# Design review: a nanobody against a Vibrio DUF2492 protein

The starting design was a 121-residue nanobody (VHH), modelled against a DUF2492 family protein from Vibrio. All structures and binding outcomes here were computed rather than measured. Numbering runs sequentially along each chain, not by an antibody scheme.

Target: MSRSVHGHKVMDLLSESDKVFNKVEFLKEMAITFGEDAAFHTCSEKELSAEGLIDLLLNKGKFIESENGLTMAANSRCDH

Starting design: QVQLQESGGGLVQPGGSLRLSCAASGRIDDNYAWSWFRQAPGKEREFVAVAFWRRGRIFYADSVQGRFTVSRDDAKNTVYLQMNSLKPEDTAVYYCAIDRIGPYRRGETYWGQGTQVTVSS

Predicted complex (target, then binder):
Amino acid sequence: MSRSVHGHKVMDLLSESDKVFNKVEFLKEMAITFGEDAAFHTCSEKELSAEGLIDLLLNKGKFIESENGLTMAANSRCDH
Amino acid sequence: QVQLQESGGGLVQPGGSLRLSCAASGRIDDNYAWSWFRQAPGKEREFVAVAFWRRGRIFYADSVQGRFTVSRDDAKNTVYLQMNSLKPEDTAVYYCAIDRIGPYRRGETYWGQGTQVTVSS
């Protein structure tokens, strides 16, 4: 089984990078960093694809997408 | 250590086509992602495409989607970028790069030296 990566690790990847990524670039970065077959989870969801996790985080307002790329919303981490 | 060399750049009119090559000095297994980037004068380097060969997934920047195609020739350790319907905005130095794919920590990116593409009347 591919290891499951918590969404916090993905948020860390985005927030700790000096680069601004659009969605496609960030999908590439996630695959390079965590592996092409990695699955993802959050406090409430399991077995997410990389794209599924990004879409979930956008839908929950934890990621913000703009013309310049993806950014983190304030207080967006799961506290548990 | 692996060296990458791009070739195939040149001057072309708008609407034209070019095929870039990126040759590696040795065998690169499917644990590496192959990318193309470009940099226009006075701008930051921007992502063009990336290929993940193990599962055959290829991703493109929106600005080139439908016009550019990545392929490979395993026997020659070479990756290609077919560029069609070229626009003046595609003018840039094009770079090939490889990255080792996880699951551990991010490794170092290996870059080629670049090949100039100029799209002009």
């Amino acid at each position: 089984m591919s290891r499951s990566v918590h969404g916090h690790k993905v948020m860390d990847l985005l927030s700790e990078s000096d680069k601004v990524f659009n969605k496609v670039e960030f999908l590439k970065e996630m695959a390079i960093t965590f592996g092409e077959d990695a699955a993802f989870h959050t406090c409430s969801e399991k077995e997410l694809s990389a794209e599924g996790l990004i879409d979930l985080l956008l839908n929950k307002g934890k990621f913000i997408e703009s013309e310049n790329g993806l950014t983190m919303a304030a207080n967006s981490r799961c506290d548990h | 250590q692996v060296q990458l060399q791009e070739s195939g750049g040149g001057l072309v009119q708008p609407g034209g086509s070019l095929r870039l090559s990126c040759a590696a000095s040795g065998r690169i297994d499917d644990n590496y992602a192959w990318s193309w980037f470009r940099q226009a004068p006075g701008k930051e380097r921007e992502f063009v495409a990336v290929a993940f060969w193990r599962r055959g997934r290829i991703f493109y920047a929106d600005s080139v989607q439908g016009r550019f195609t990545v392929s490979r020739d395993d026997a020659k350790n070479t990756v290609y970028l077919q560029m069609n319907s070229l626009k003046p905005e595609d003018t840039a130095v094009y770079y090939c790069a490889i990255d080792r794919i996880g699951p551990y920590r991010r490794g170092e990116t290996y870059w080629g030296q670049g090949t100039q593409v100029t799209v002009s009347s």

The nanobody sat along a target helix and the following loop. Its framework Phe47 lay against target Val24, Glu25 and Lys28. In CDR2, Val50 met Lys28, Phe52 covered Lys28, Ala31 and Glu36, and Arg55 reached the acidic loop. In CDR3, Asp99, Gly102 and Arg106 gathered around target Ile32, while Ile101 touched Gly35. Arg106 also paired with Glu29, but lay near the like charge of Lys28.

All edits below are to the binder.

## 1. R55T + D99E + P103L

Arg55 had touched target Glu36 and formed a salt bridge with Asp37. Asp99 had rested on Ile32, and Pro103 had only grazed Arg3 and Thr33 through Gly35. The predicted effect on binding was favorable, and this design became the running best.

Thr55 hydrogen-bonded to Glu36, binder Arg54 took over the Asp37 bridge, and Glu99 stayed on Ile32. Leu103 gained a backbone hydrogen bond to Thr33, plausibly because leucine has the amide hydrogen that proline lacks. Binder Phe59 gained Lys28, Ile101 shifted from Gly35 to Ile32, and Phe47 lost Val24 and Glu25. No single edit could be credited.

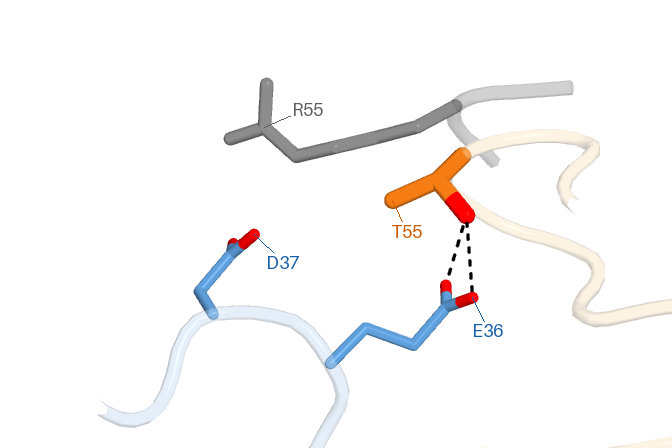
R55T beside target Glu36 and Asp37, with the old side chain gray, the new one orange and target residues blue. These views use one predicted model apiece and draw its polar contacts as dashes; a bond that most other predictions lack is treated as absent in the text.

## 2. E99F + R106S

In CDR3, Glu99 had touched target Ile32, and Arg106 had paired with Glu29. With these edits in place, predicted binding was much weaker than for the running best, which was kept. The variant could not be placed reliably. A ring may have crowded Ile32, and serine could not maintain the salt bridge.

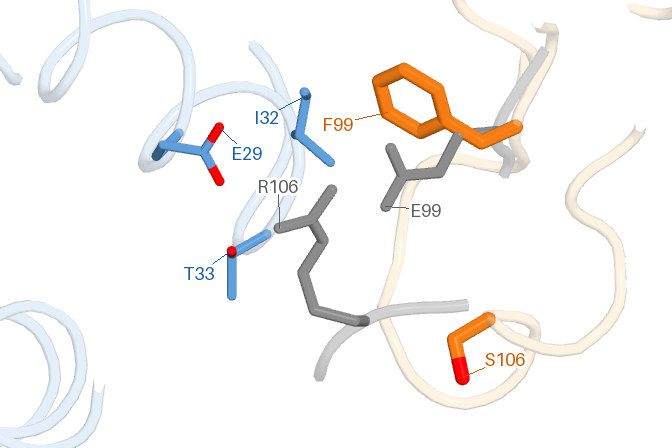
E99F + R106S laid onto the earlier pose, near target Glu29, Ile32 and Thr33.

## 3. F52Y + L103S

Phe52 had covered target Ala31, Ile32 and Glu36, while the Leu103 backbone had bonded to Thr33. In the model, the pair appeared to leave the binder far worse at binding, with no dependable pose, and was dropped. Serine could still offer that backbone bond, so suspicion fell tentatively on fitting tyrosine's hydroxyl into a largely nonpolar contact.

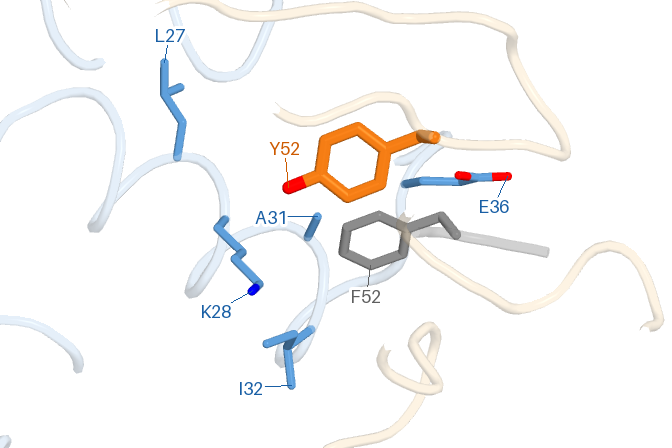
F52Y among target Leu27, Lys28, Ala31, Ile32 and Glu36.

## 4. E99F + I101L + Y104L

Glu99 and Ile101 had both touched target Ile32. Tyr104 had lain against Val5 and Phe34, its backbone bonded to Thr33. The combination was predicted to reduce affinity sharply and was set aside. Its placement was uncertain. Leucine may have covered Val5 and Phe34 less well than a ring, although E99F was again a suspect.

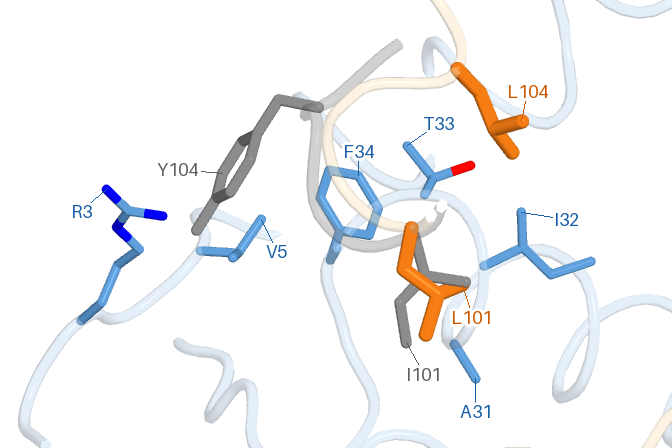
Y104L + I101L laid onto the earlier pose, near target Val5, Ile32, Thr33 and Phe34.

## 5. W34Y + T55N + G102S

Trp34, in CDR1, had made no consistent target contact. Thr55 had hydrogen-bonded to target Glu36, and the Gly102 backbone to Ile32. The computed effect on binding was strongly unfavorable, so the running best stood. No trustworthy complex emerged. A side chain at 102 may have obstructed the close backbone approach, or losing Trp34 may have unsettled the nanobody's own core.

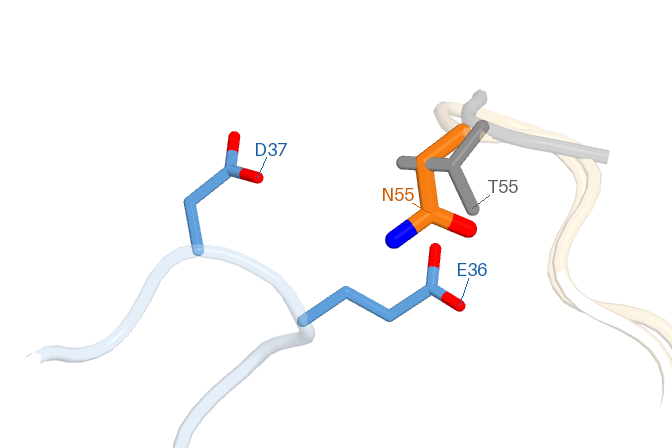
T55N laid onto the earlier pose, beside target Glu36 and Asp37.

## 6. F52H + L103I

Phe52 had spanned target Ala31, Ile32 and Glu36, and Leu103 had bonded through its backbone to Thr33. Modelled binding was far weaker than for the running best, and neither edit was kept. The binding geometry was unresolved. Histidine's smaller, polar ring probably suited Ala31 and Ile32 poorly, though isoleucine's branching could also have strained CDR3.

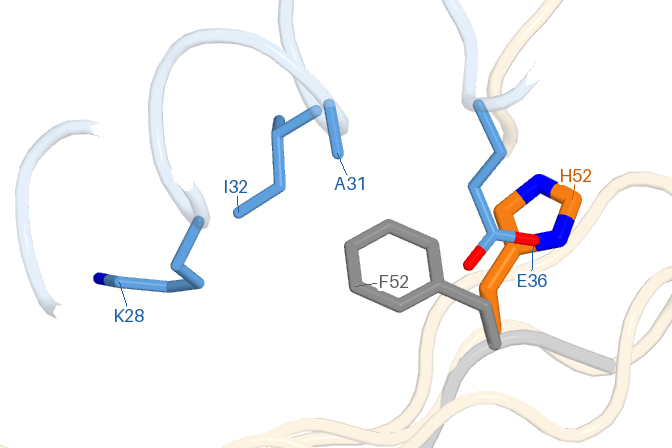
F52H laid onto the earlier pose, near target Lys28, Ala31, Ile32 and Glu36.

## 7. F59G + G102I

Phe59, in CDR2, had leaned on target Leu27 and Lys28, and Gly102 had made its backbone bond to Ile32. The modelled binder appeared much worse at binding, with no credible pose, and the edits were discarded. One removed a nonpolar side chain while the other added bulk where the backbones met. Either could have been responsible.

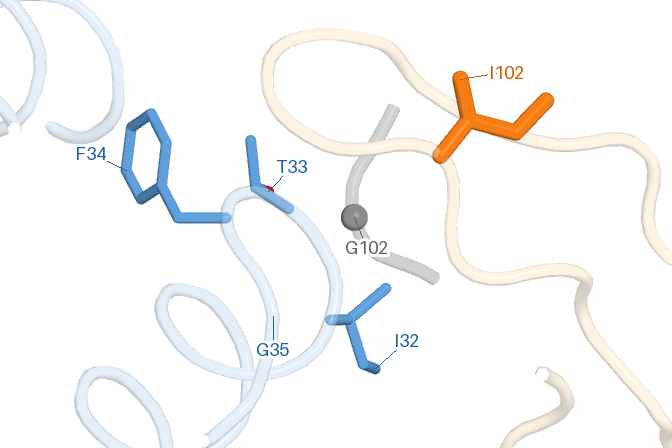
G102I laid onto the earlier pose, beside target Ile32, Thr33, Phe34 and Gly35.

## 8. R57K + I101V

Arg57, in CDR2, had held no lasting target contact, while Ile101 had rested on target Ile32. Together the edits were predicted to enhance affinity, and this became the running best. Lys57 only brushed Glu36, and Val101 lightly touched Ala31, Ile32 and Gly35. These faint contacts did not explain the gain.

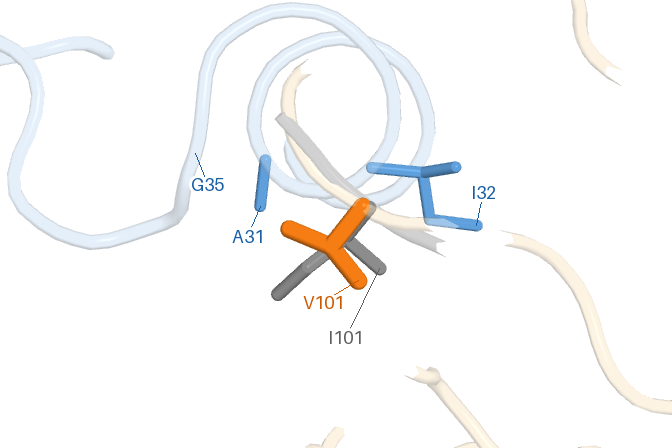
I101V near target Ala31, Ile32 and Gly35.

## 9. T55R + K57R

These edits restored two starting arginines. Thr55 had hydrogen-bonded to target Glu36, which Lys57 had only skimmed. The predicted effect on binding was essentially nil, so Thr55 and Lys57 stayed.

Arg55 regained its Asp37 salt bridge, and binder residues 54 through 57 made backbone-mediated hydrogen bonds with Glu36. Val101 settled onto Ile32 as Glu99 left it. The acidic loop seemed to accept either arrangement, with no evident return on extra polar contacts.

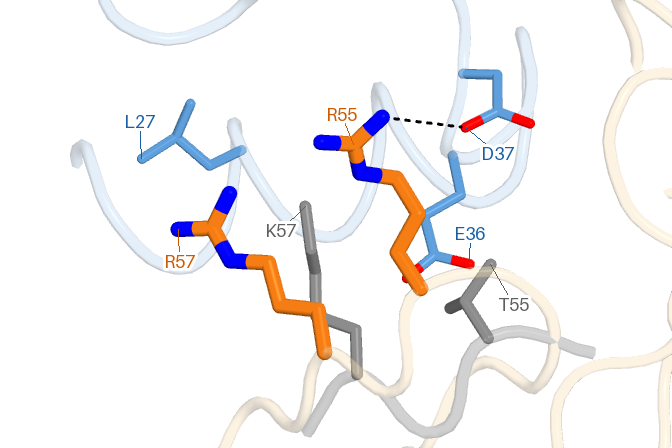
T55R + K57R with target Leu27, Glu36 and Asp37.

## 10. F52I

Phe52 had lain across target Ala31, Ile32 and Glu36. With isoleucine there, expected binding was far weaker than for the running best, and the edit was rejected. No convincing pose was found. This edit isolated position 52 and suggested that hydrophobicity alone was insufficient: the flat ring probably mattered.

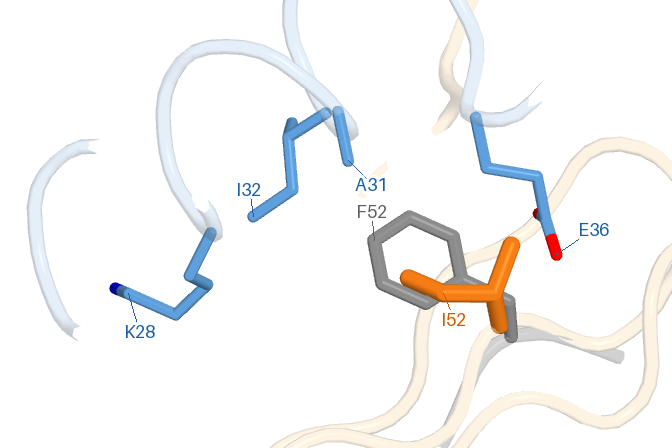
F52I laid onto the earlier pose, near target Lys28, Ala31, Ile32 and Glu36.

## 11. A33L + F52N

Ala33, in CDR1, had grazed target Ile32, which Phe52 had contacted along with Ala31 and Glu36. In the model, the pair appeared to make binding much worse, and the running best held. The binder's position was uncertain. Losing the phenyl ring could have sufficed, so leucine's own effect remained unknown.

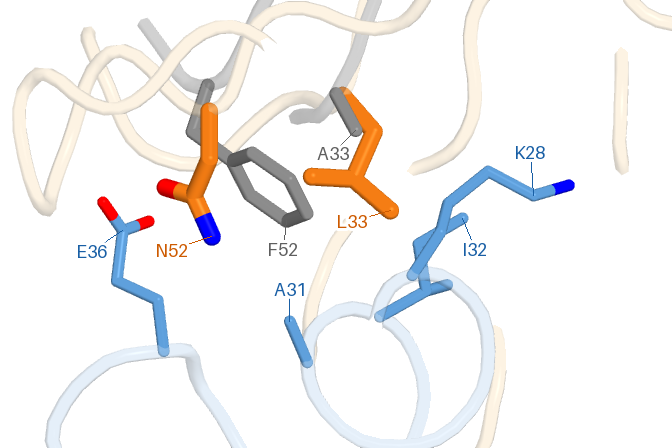
F52N + A33L laid onto the earlier pose, near target Lys28, Ala31, Ile32 and Glu36.

## 12. V50Y

Val50, in CDR2, had sat against target Lys28. Tyrosine was predicted to reduce affinity greatly and was not retained. The complex could not be modelled with confidence. The likely cause was too little room for a large ring against the helix.

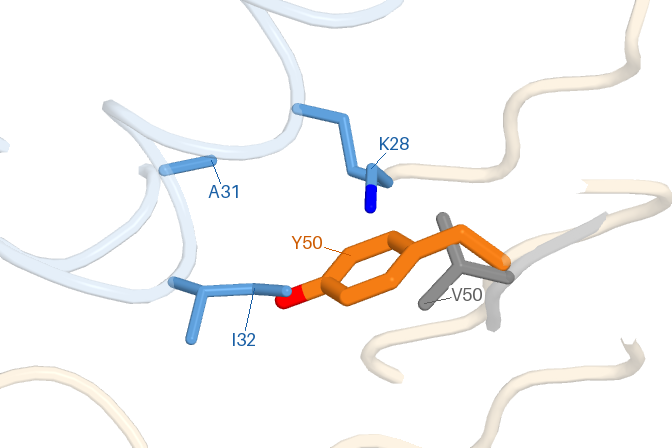
V50Y laid onto the earlier pose, near target Lys28, Ala31 and Ile32.

## 13. L103Q

Leu103 had engaged target Thr33 through a backbone hydrogen bond. The computed effect of glutamine on binding was about neutral, and leucine was kept. Gln103 preserved the bond, while binder Ala33 met Ile32 and Arg54 paired with Glu36. Position 103 therefore seemed to contribute mainly through its backbone.

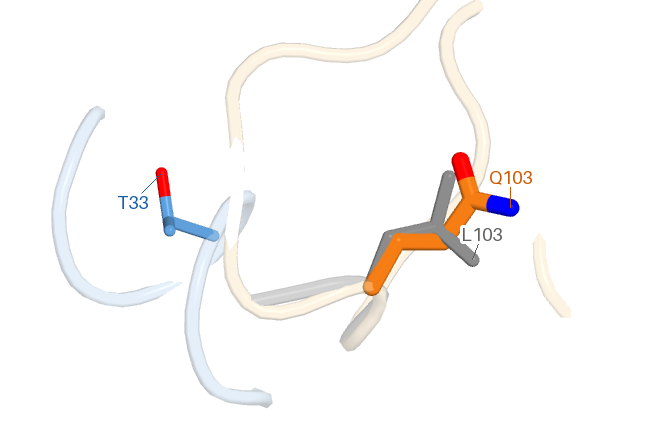
L103Q beside target Thr33.

## 14. V50T + E99Y + Y104W

Val50 had touched target Lys28, and Glu99 had touched Ile32. Tyr104 had covered Val5 and Phe34 and bonded to the Thr33 backbone. Predicted binding was much weaker than for the running best, which remained in place. No reliable arrangement emerged. Larger side chains at 99 and 104 may have crowded CDR3, but added polarity at 50 could not be excluded.

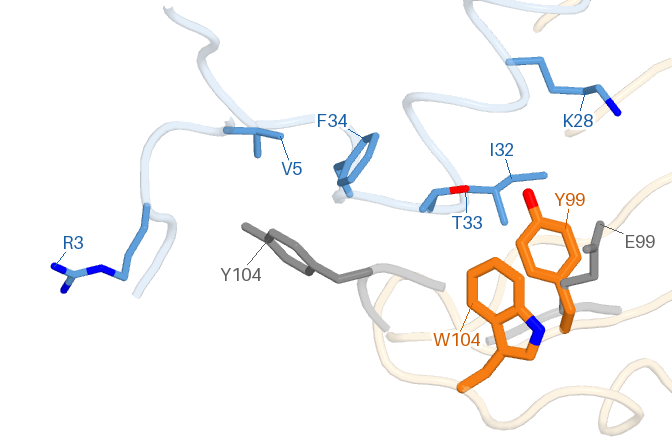
Y104W + E99Y laid onto the earlier pose, near target Val5, Lys28, Ile32 and Phe34.

## 15. F59I

In the running best, Phe59 had rested on target Leu27. In the model, isoleucine appeared to leave the binder better at binding, and this design became the running best. Ile59 lay against Lys28 instead, while binder Ala33 contacted Ile32 and Arg54 bridged to Glu36. A compact aliphatic group may have fitted lysine's hydrocarbon stem better. The other two contacts had also appeared with L103Q, so they were unlikely to explain the gain alone.

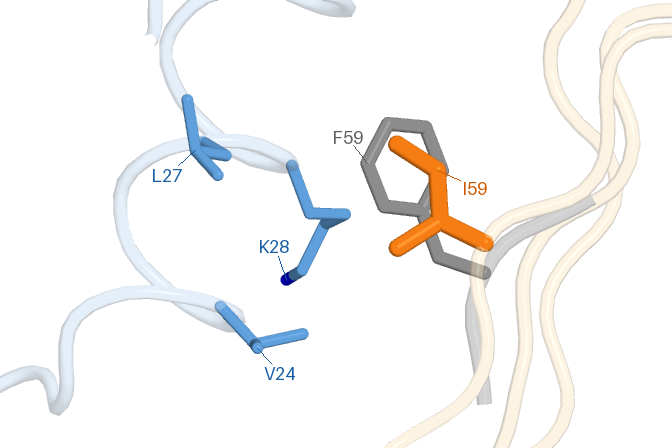
F59I near target Val24, Leu27 and Lys28.

## 16. T55H + I59W + E99W

Thr55 had hydrogen-bonded to target Glu36, Ile59 had met Lys28, and Glu99 had touched Ile32. The variant was predicted to lower affinity steeply and was not carried forward. Its pose was unreliable. Three bulkier side chains may have overfilled the interface, though their effects could not be separated.

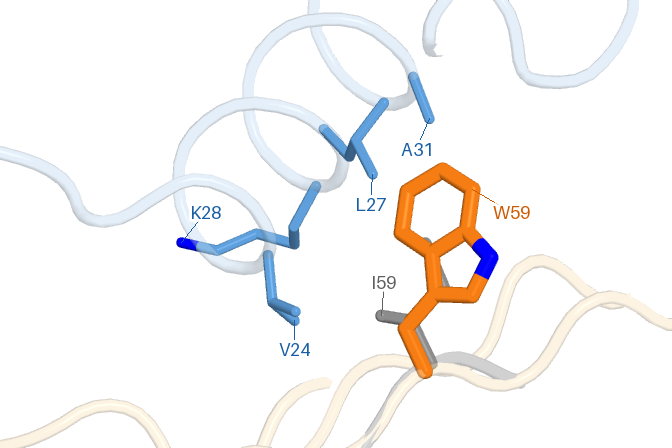
I59W laid onto the earlier pose, near target Val24, Leu27, Lys28 and Ala31.

## The final design

Design 15 was the best overall, carrying R55T + R57K + F59I + D99E + I101V + P103L. Its predicted binding was far better than the start's, with moderate confidence in the modelled interface.

Final sequence: QVQLQESGGGLVQPGGSLRLSCAASGRIDDNYAWSWFRQAPGKEREFVAVAFWRTGKIIYADSVQGRFTVSRDDAKNTVYLQMNSLKPEDTAVYYCAIERVGLYRRGETYWGQGTQVTVSS

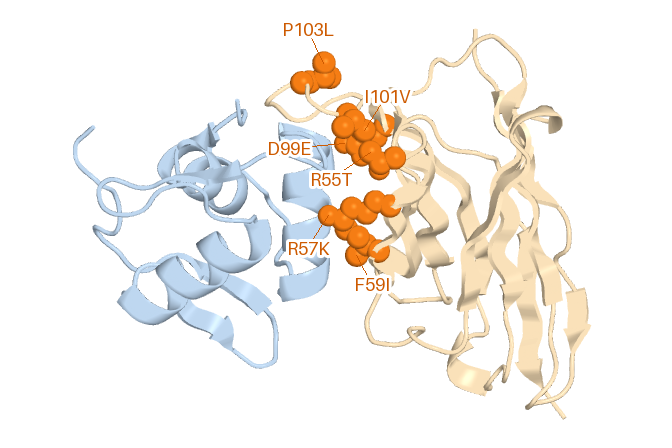
The final complex, with the target pale blue, the binder pale orange and side chains that differ from the start as orange spheres.

## What the target wants

The predictions favored close nonpolar cover of the target helix. Binder Phe47, Val50 and Ile59 surrounded target Lys28, with compact aliphatic side chains preferred at 50 and 59. Phe52 covered Ala31 and Ile32, flanked at Ile32 by Ala33 and Glu99.

In CDR3, the models favored keeping the backbone bonds from positions 102 through 104 to target Ile32 and Thr33. That suggested glycine at 102, a non-proline residue such as leucine or glutamine at 103, and Tyr104 against Arg3, Val5 and Phe34. Target Glu36 and Asp37 suited binder Arg54 and a hydrogen-bond donor such as Thr55, with no predicted benefit from restoring arginines at 55 and 57.

The predictions argued most clearly against replacing Phe52 or placing a large ring at 50. Aromatics at 99, side chains at 102 and replacements for Tyr104 also accompanied large predicted losses, but only in combination with other edits, so those cautions were less certain.